The target is a PadR N-terminal domain-containing transcription regulator from Cytophagales.

Target sequence: MKKLKLGAFEELVLLTTGVLQDNAYGVTIKLELEEQLNKSISLGALYSALQRLEEKGWVNSRIGGITEKQGGRRKQYFDITKEGMSILDEVRAMRNSLFDRLPQAKINLIKP

Starting antibody Fv, numbered sequentially along each chain: VH: EVTLKESGPALVKPTQTLTLTCTFSGFSLSTGGKKVGWIRQPPGKALEWLANIQYNDQKFYNPSLKNRLTISKDTSKNQVVLTMTNMDPVDTATYYCARIVIGTASVWGQGTMVTVSS VL: DIQMTQSPSSLSASVGDRVTITCLASEDIEFRLAWYQQKPGKAPKLLIYAADDLESGVPSRFSGSGSGTDYTLTISSLQPEDFATYYCQQYNSFPFTFGGGTKVEIK

Backbone model:
């Protein structure tokens, strides 16, 4: 049974991880999210969300290649899994379904 | 509920090869992001991480035990197997398998004590 | 390998005391720090991950803090079931490494 419990911040972290593809690690995810949200995000909050996402099977953490990089340290990268893609698609479909039921006339009255 | 249980010999002679099996339930290594690891603890001493295996068969070994460790999985049986060659009395420890989330051992087996002596 | 130096190695405390345990990493581990509790004859139990997040089912008297190389586990009001050995563990890079442990004993 798929879980529907994807928090708003977890969803943003999961999306950002997917968008960054093979270049998603703590700093790049943090910077991308901060740019999109125009606010500061703590690295601790980010790693907490990533922990919960991996526990659910929606991301996978991997250690970078065996060659030494940036002073002999391997970065820990994150990849969105097929299960993570599936839950994002489900949540978006549910949101779109509800959004499409909004009274269109009221939305159009807000436009200039 | 996630559970893990180690099985294998309690006594191994020096130079022999140790084979340990972790049987787990409550998750599958066919699911993305899932990982199992092995950790040992000599009596009265600190914990030492040995190896990890992931759902996609990616494996990581502690370099201090280079060429002595082999980890494998049988996804259909929910099992992970650790093999450690050329056992020595200093390898006497309790051996644990655990479900790994990122780099934490979120759920542990009960452990199995392995003694290496003549 | 990242070295984890844990202090103190042991301490004695009474029920109700505030207990603080420190863990020093040999390099910046960017909040990738876990705390475990181990009782005699038992497997370790994960308490805290990401430096300050409580694992499900862990009592709120446990808390974690720190950044960079310096991390702290605090038990705000020690209970009889909290007498155990505590380990920190970094997961910034493989191999993941543990501190030497802090044994918390009844005074």
């Amino acid at each position: 049974m798929k879980k529907l419990k994807l928090g708003a911040f977890e969803e943003l972290v999961l999306l950002t991880t997917g968008v960054l593809q093979d270049n998603a690690y703590g700093v790049t995810i943090k910077l991308e999210l901060e740019e999109q949200l125009n606010k500061s995000i703590s690295l601790g909050a980010l790693y907490s969300a990533l922990q919960r996402l991996e526990e659910k099977g929606w991301v996978n953490s991997r250690i970078g290649g065996i060659t030494e990089k940036q002073g002999g340290r391997r970065k820990q990268y994150f990849d969105i899994t097929k299960e993570g893609m599936s839950i994002l698609d489900e949540v978006r479909a549910m949101r779109n379904s509800l959004f499409d039921r909004l009274p269109q006339a009221k939305i159009n009255l807000i436009k200039p | 509920e996630v559970t893990l249980k180690e099985s294998g010999p309690a006594l191994v002679k020096p130079t022999q090869t140790l084979t340990l099996t972790c049987t787990f339930s409550g998750f599958s290594l066919s699911t993305g992001g899932k990982k199992v690891g092995w950790i040992r603890q000599p009596p009265g001493k600190a914990l030492e991480w040995l190896a990890n295996i992931q759902y996609n068969d990616q494996k990581f070994y502690n370099p201090s035990l280079k060429n002595r460790l082999t980890i494998s999985k049988d996804t259909s049986k929910n099992q992970v197997v650790l093999t450690m060659t050329n056992m020595d009395p200093v390898d006497t420890a309790t051996y644990y398998c655990a479900r790994i989330v990122i780099g934490t051992a979120s759920v542990w087996g009960q452990g199995t004590m392995v003694t290496v002596s003549s | 390998d990242i070295q984890m130096t844990q202090s103190p190695s042991s301490l004695s405390a009474s029920v109700g005391d505030r207990v603080t345990i420190t863990c020093l990493a040999s390099e910046d581990i960017e909040f990738r720090l876990a705390w475990y509790q181990q009782k005699p004859g038992k497997a370790p139990k994960l308490l805290i991950y990401a430096a300050d997040d409580l694992e499900s089912g862990v009592p709120s008297r446990f808390s974690g803090s720190g950044s960079g190389t310096d991390y702290t586990l605090t038990i705000s009001s020690l209970q009889p079931e909290d007498f155990a050995t505590y380990y920190c563990q970094q997961y910034n890079s493989f191999p993941f490494t543990f501190g030497g442990g802090t044994k918390v004993e009844i005074k």

Every structure and binding outcome here is computed rather than measured.

## Design 1

Q: Heavy-chain K34 hydrogen-bonds to the backbone of target E55, heavy-chain F60 rests against target I63, and light-chain F31 covers target L43 and G44. Is heavy-chain K34->R + heavy-chain F60->L + light-chain F31->G tolerated without loss of predicted affinity?

A: Yes, and predicted affinity even improves, so this becomes the working design. The arginine and leucine keep their predecessors' contacts, while the glycine has no steady partner and light-chain A50 leaves target Y47. These contacts do not explain the gain.

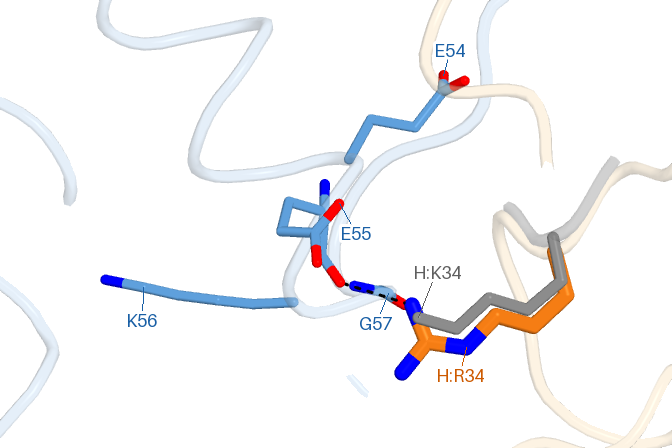
Heavy-chain K34->R beside target E54 through G57, with the old side chain gray, the new one orange and the target's residues blue. Dashes in these pictures mark polar contacts in a single prediction; a bond that most other predictions lack is treated as absent in the text.

## Design 2

Q: Heavy-chain V101, in CDR-H3, nestles against Q51, E54 and E55 on a target helix. Which direction does predicted affinity move with V101->H?

A: Sharply downward, and the working design stands. No reliable complex emerges, but a larger, polar ring may simply not fit this close to the helix.

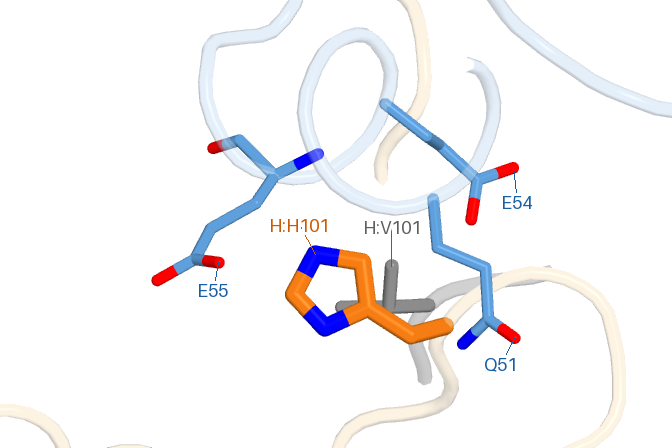
Heavy-chain V101->H with target Q51, E54 and E55.

## Design 3

Q: Heavy-chain I102 touches target L50, Q51, E54, S61 and F78, and its backbone hydrogen-bonds to that glutamate. Is I102->S harmful or helpful?

A: Neither, by this prediction, so isoleucine stays. Serine keeps only the backbone bond and the contact with target Q51, while light-chain A50 and Y91 gain packing against target S48 and Q51, respectively. Those gains may offset the lost bulk.

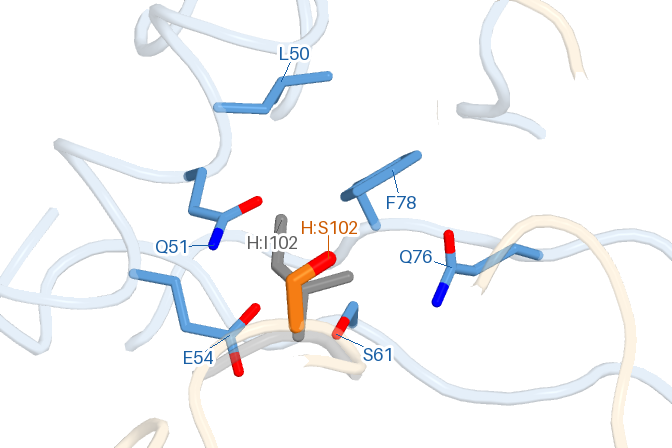
Heavy-chain I102->S among target L50, Q51, E54, S61, Q76 and F78.

## Design 4

Q: The backbone of heavy-chain G32 hydrogen-bonds to target E83, heavy-chain R34 bonds to the backbone of target E55, and heavy-chain Q58 grazes target R62. Would you estimate that G32->I + R34->S + Q58->P strengthens, weakens or preserves binding?

A: Weakens it greatly, by the computed estimate, and the changes are dropped. The placement is too uncertain to read contacts. Replacing glycine or adding proline could strain the loops, but no single change can be blamed.

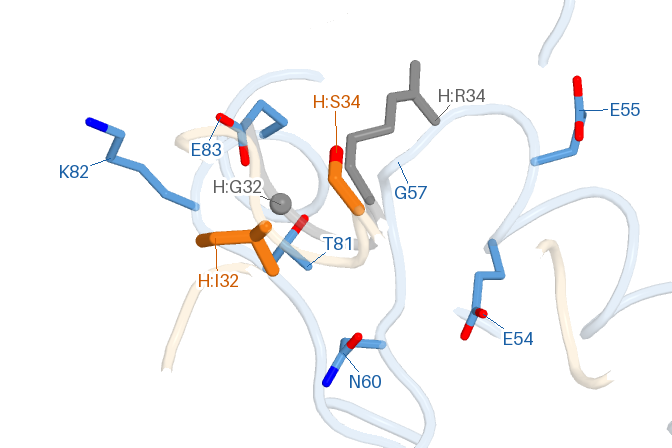
Heavy-chain G32->I + R34->S, laid onto the working design's pose near target E55 and E83.

## Design 5

Q: Heavy-chain G32 bonds to target E83, heavy-chain R99 forms a salt bridge with target E55 and bonds to its backbone, and heavy-chain V101 presses on the same helix. Is G32->N + R99->V + V101->H tolerated?

A: No, much predicted affinity is lost, no dependable pose remains, and nothing is kept. The histidine is damaging alone, so the cost of removing the salt bridge is unknown.

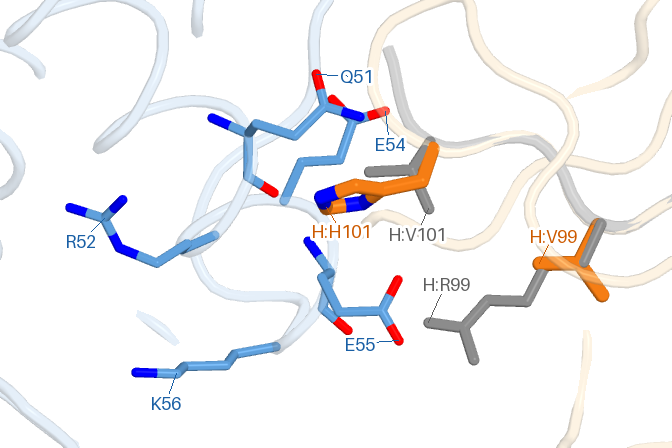
Heavy-chain R99->V + V101->H, overlaid on the working design's pose near target Q51, E54 and E55.

## Design 6

Q: Consider heavy-chain V101 again, against target Q51, E54 and E55. Which way does modelled affinity move with V101->A?

A: Far downward, with no trustworthy pose, so valine stays. Since both smaller alanine and larger histidine fare badly, this spot probably needs a close fit that a compact, branched side chain supplies.

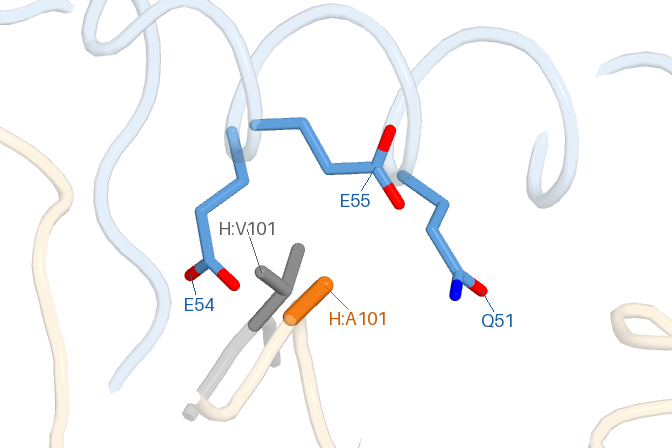
Heavy-chain V101->A facing target Q51, E54 and E55.

## Design 7

Q: Light-chain G31, in CDR-L1, has no lasting contact with the target. Is G31->F, a return to the starting residue, harmful or helpful?

A: Helpful, the prediction says, and this becomes the working design. The ring again covers target L43 and G44, and light-chain D53 gains a salt bridge with target R52. A leucine beside a glycine plausibly offers a shallow nonpolar seat for the ring. Design 1 therefore seems to owe its gain to one or both heavy-chain changes.

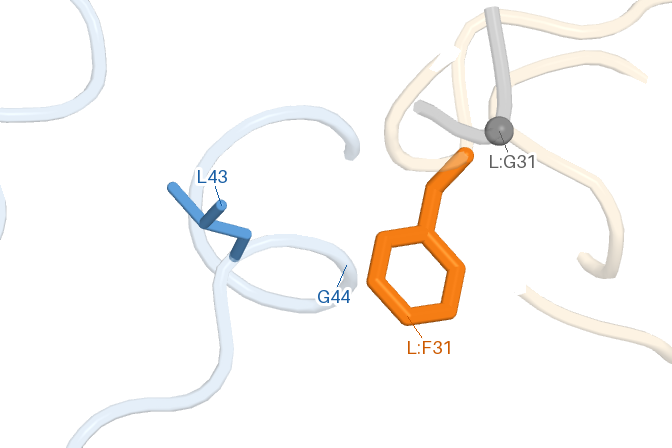
Light-chain G31->F with target L43 and G44.

## Design 8

Q: Heavy-chain T31, in CDR-H1, leans on target E83. What is your best estimate: does T31->K strengthen, weaken or preserve binding?

A: Roughly preserves it, as computed, and threonine stays. Lysine only brushes the glutamate, so the opposite charges form no salt bridge. Elsewhere, heavy-chain R34 and R99 each lose an interaction with target E55, at no evident net cost.

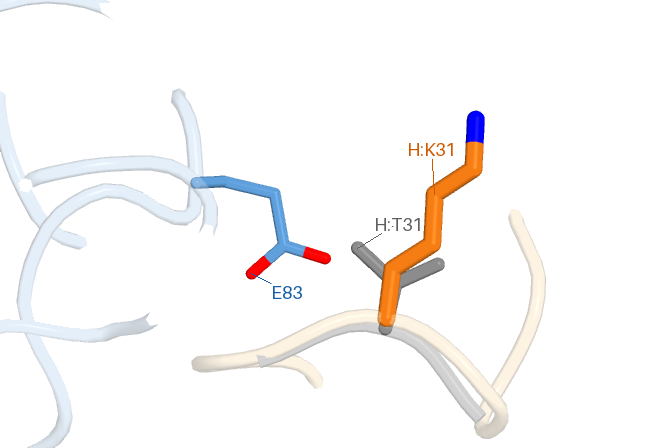
Heavy-chain T31->K beside target E83.

## Design 9

Q: Heavy-chain Y55 lies against target N60, heavy-chain I102 occupies the patch around target L50 and F78, and light-chain S93 skims target R73. Is heavy-chain Y55->I + heavy-chain I102->N + light-chain S93->G tolerated?

A: No, predicted affinity falls steeply, no credible pose emerges, and the set is discarded. Burying an amide may be costly, but polar serine is tolerated at that position, so the other changes could matter as much.

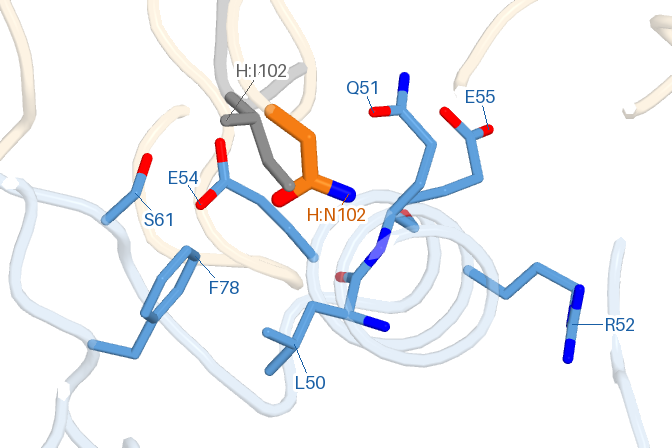
Heavy-chain I102->N, placed on the working design's pose near target L50, Q51, E54 and F78.

## Design 10

Q: Heavy-chain R34 hydrogen-bonds to the backbone of target E55, and heavy-chain T104 to target Q51. Light-chain D53 bonds to target S48 and pairs with the charge of target R52. Where does expected affinity go with heavy-chain R34->N + heavy-chain T104->Q + light-chain D53->Y?

A: A long way down, so the working design holds. The new contacts cannot be trusted, but each change alters the reach or charge of a polar group, and together they probably disrupt those bonds.

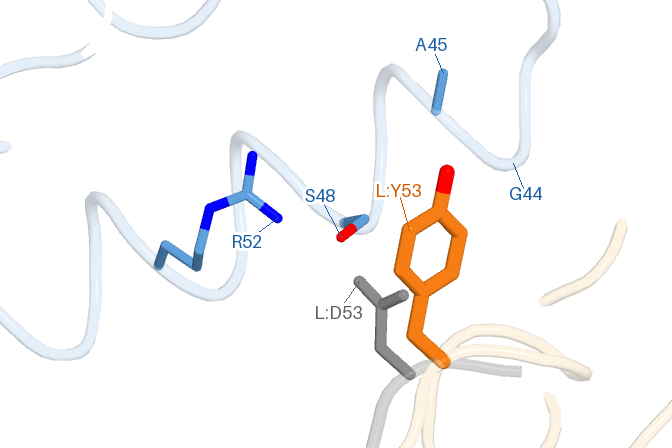
Light-chain D53->Y near target G44, A45, S48 and R52.

## Design 11

Q: Heavy-chain Q54, in CDR-H2, lightly touches the target strand at N60, S61 and R62. Is Q54->N harmful or helpful?

A: Harmful, as modelled, and glutamine stays. The shorter amide grazes only target N60. Light-chain Y91 loses its hydrogen bond to target Q51, although light-chain S93 gains contact with target R73. Reach may matter even where contact is faint.

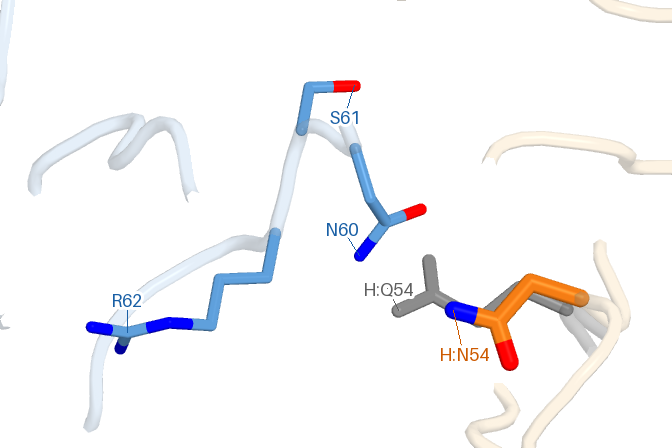
Heavy-chain Q54->N alongside target N60, S61 and R62.

## Design 12

Q: Light-chain F31 covers target L43 and G44, light-chain Y49 in the framework meets target Q51, and light-chain D52 brushes target S48. Would you expect F31->R + Y49->I + D52->E to strengthen, weaken or preserve binding?

A: It weakens predicted binding greatly and is set aside. Arginine scarcely reaches target G44, isoleucine still meets target Q51, and glutamate finds no steady partner. Heavy-chain contacts with target N60, I63 and E83 are also lost. Removing aromatic packing likely contributes, though the changes are not separated here.

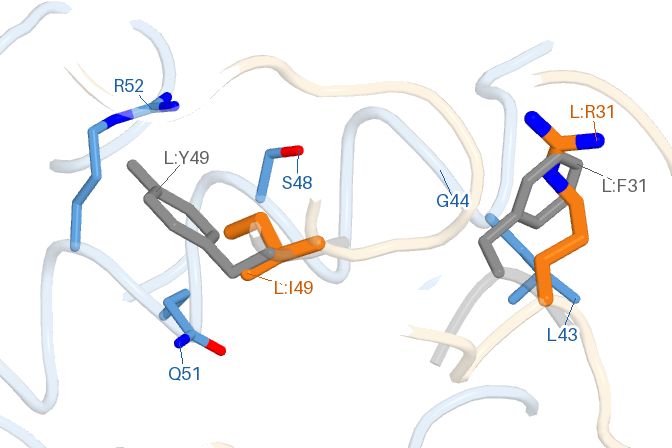
Light-chain F31->R + Y49->I near target L43, G44 and Q51.

## Design 13

Q: Return to heavy-chain Q54, at the edge of target N60, S61 and R62. Is Q54->G tolerated?

A: No, predicted affinity is lost, and glutamine again stays. Glycine makes no stable contact, and the losses include the heavy-chain R99 salt bridge and the light-chain Y91 bond to target Q51. Both shorter replacements lose that bond, suggesting that glutamine helps seat the wider interface.

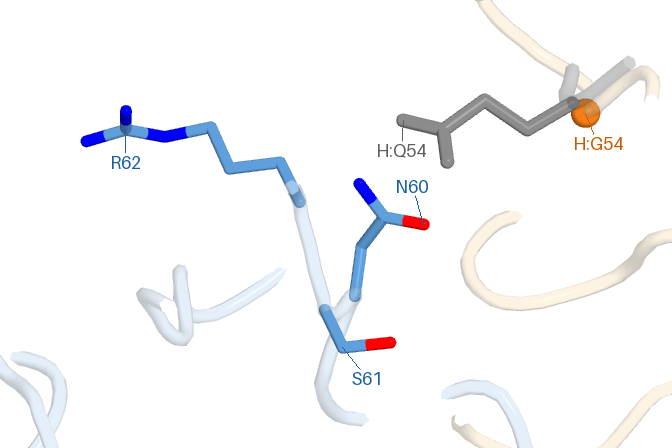
Heavy-chain Q54->G beside target N60, S61 and R62.

## Design 14

Q: Heavy-chain I102 still sits among target L50, Q51, E54, S61 and F78. Which direction does predicted affinity move with I102->M?

A: Upward, making this the working design. Methionine trades packing against target E54 and S61 for Y47 and Q76, and its backbone now bonds to both target E54 and Q76. Light-chain Y91 also settles against target Q51. Since serine roughly matches isoleucine, the advantage may lie in methionine's flexible reach more than in bulk.

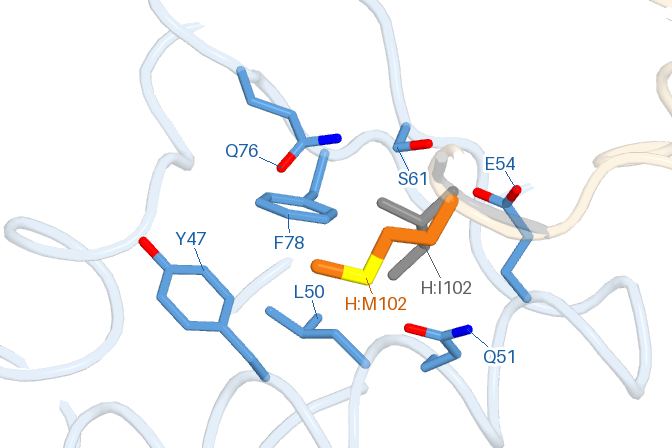
Heavy-chain I102->M among target Y47, L50, Q51, E54, S61, Q76 and F78.

## Design 15

Q: Heavy-chain T31 and G32 both contact target E83, and light-chain F94 just reaches target I63. Is heavy-chain T31->R + heavy-chain G32->Y + light-chain F94->W harmful or helpful?

A: Very harmful, by this prediction, and it is not kept. Arginine forms a salt bridge with target E83, tyrosine lies on target T81 and K82, and tryptophan has no steady contact. However, heavy-chain R34 loses its bond to target E55, and heavy-chain V101 its packing against target Q51. The new contacts at the rim may pull the antibody away from the central helix.

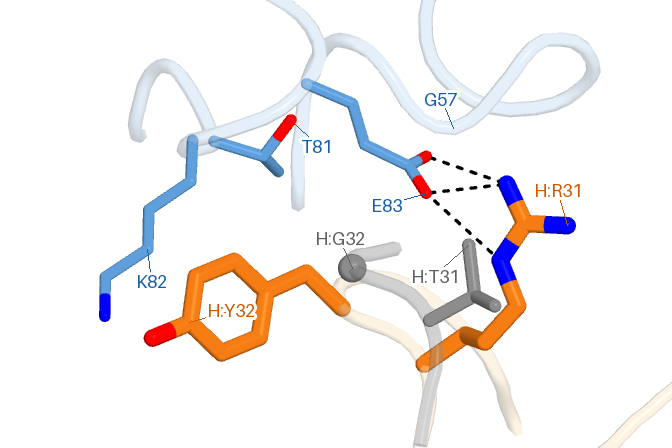
Heavy-chain T31->R + G32->Y near target G57, T81, K82 and E83.

## What the predictions favor

Design 14 is the best overall, with far better predicted binding than the start. It carries heavy-chain K34->R + F60->L + I102->M.

Final sequence: VH: EVTLKESGPALVKPTQTLTLTCTFSGFSLSTGGRKVGWIRQPPGKALEWLANIQYNDQKLYNPSLKNRLTISKDTSKNQVVLTMTNMDPVDTATYYCARIVMGTASVWGQGTMVTVSS VL: DIQMTQSPSSLSASVGDRVTITCLASEDIEFRLAWYQQKPGKAPKLLIYAADDLESGVPSRFSGSGSGTDYTLTISSLQPEDFATYYCQQYNSFPFTFGGGTKVEIK

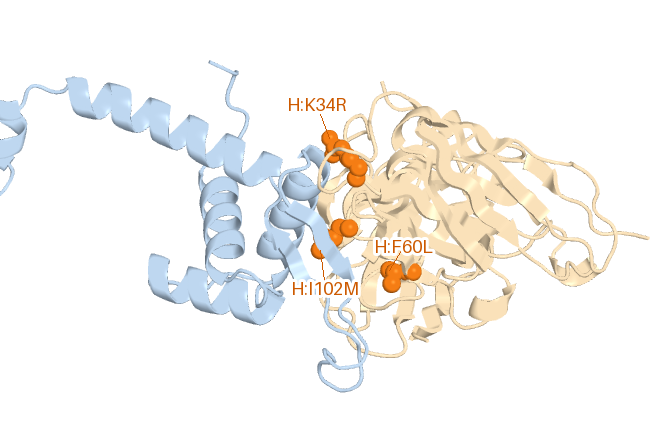
The final complex, with the target pale blue, the antibody pale orange and side chains that differ from the start as orange spheres.

The predictions favor a close fit between CDR-H3 and the target helix bearing Q51, E54 and E55: compact valine at heavy-chain 101, and long, flexible methionine at heavy-chain 102. They also favor an aromatic ring at light-chain 31 over target L43 and G44, and glutamine's length at heavy-chain 54. Heavy-chain R34 and L60 are supported only as a pair.

Around this core, the modelled charges are complementary. Heavy-chain K35 and R99 pair with target E54 and E55, and light-chain D53 and E27 with target R52 and R73, though none is tested alone.

The computed results argue against resizing heavy-chain V101, shortening heavy-chain Q54 or removing the ring of light-chain F31. Replacing heavy-chain G32 also looks risky, although that evidence comes only from combined changes.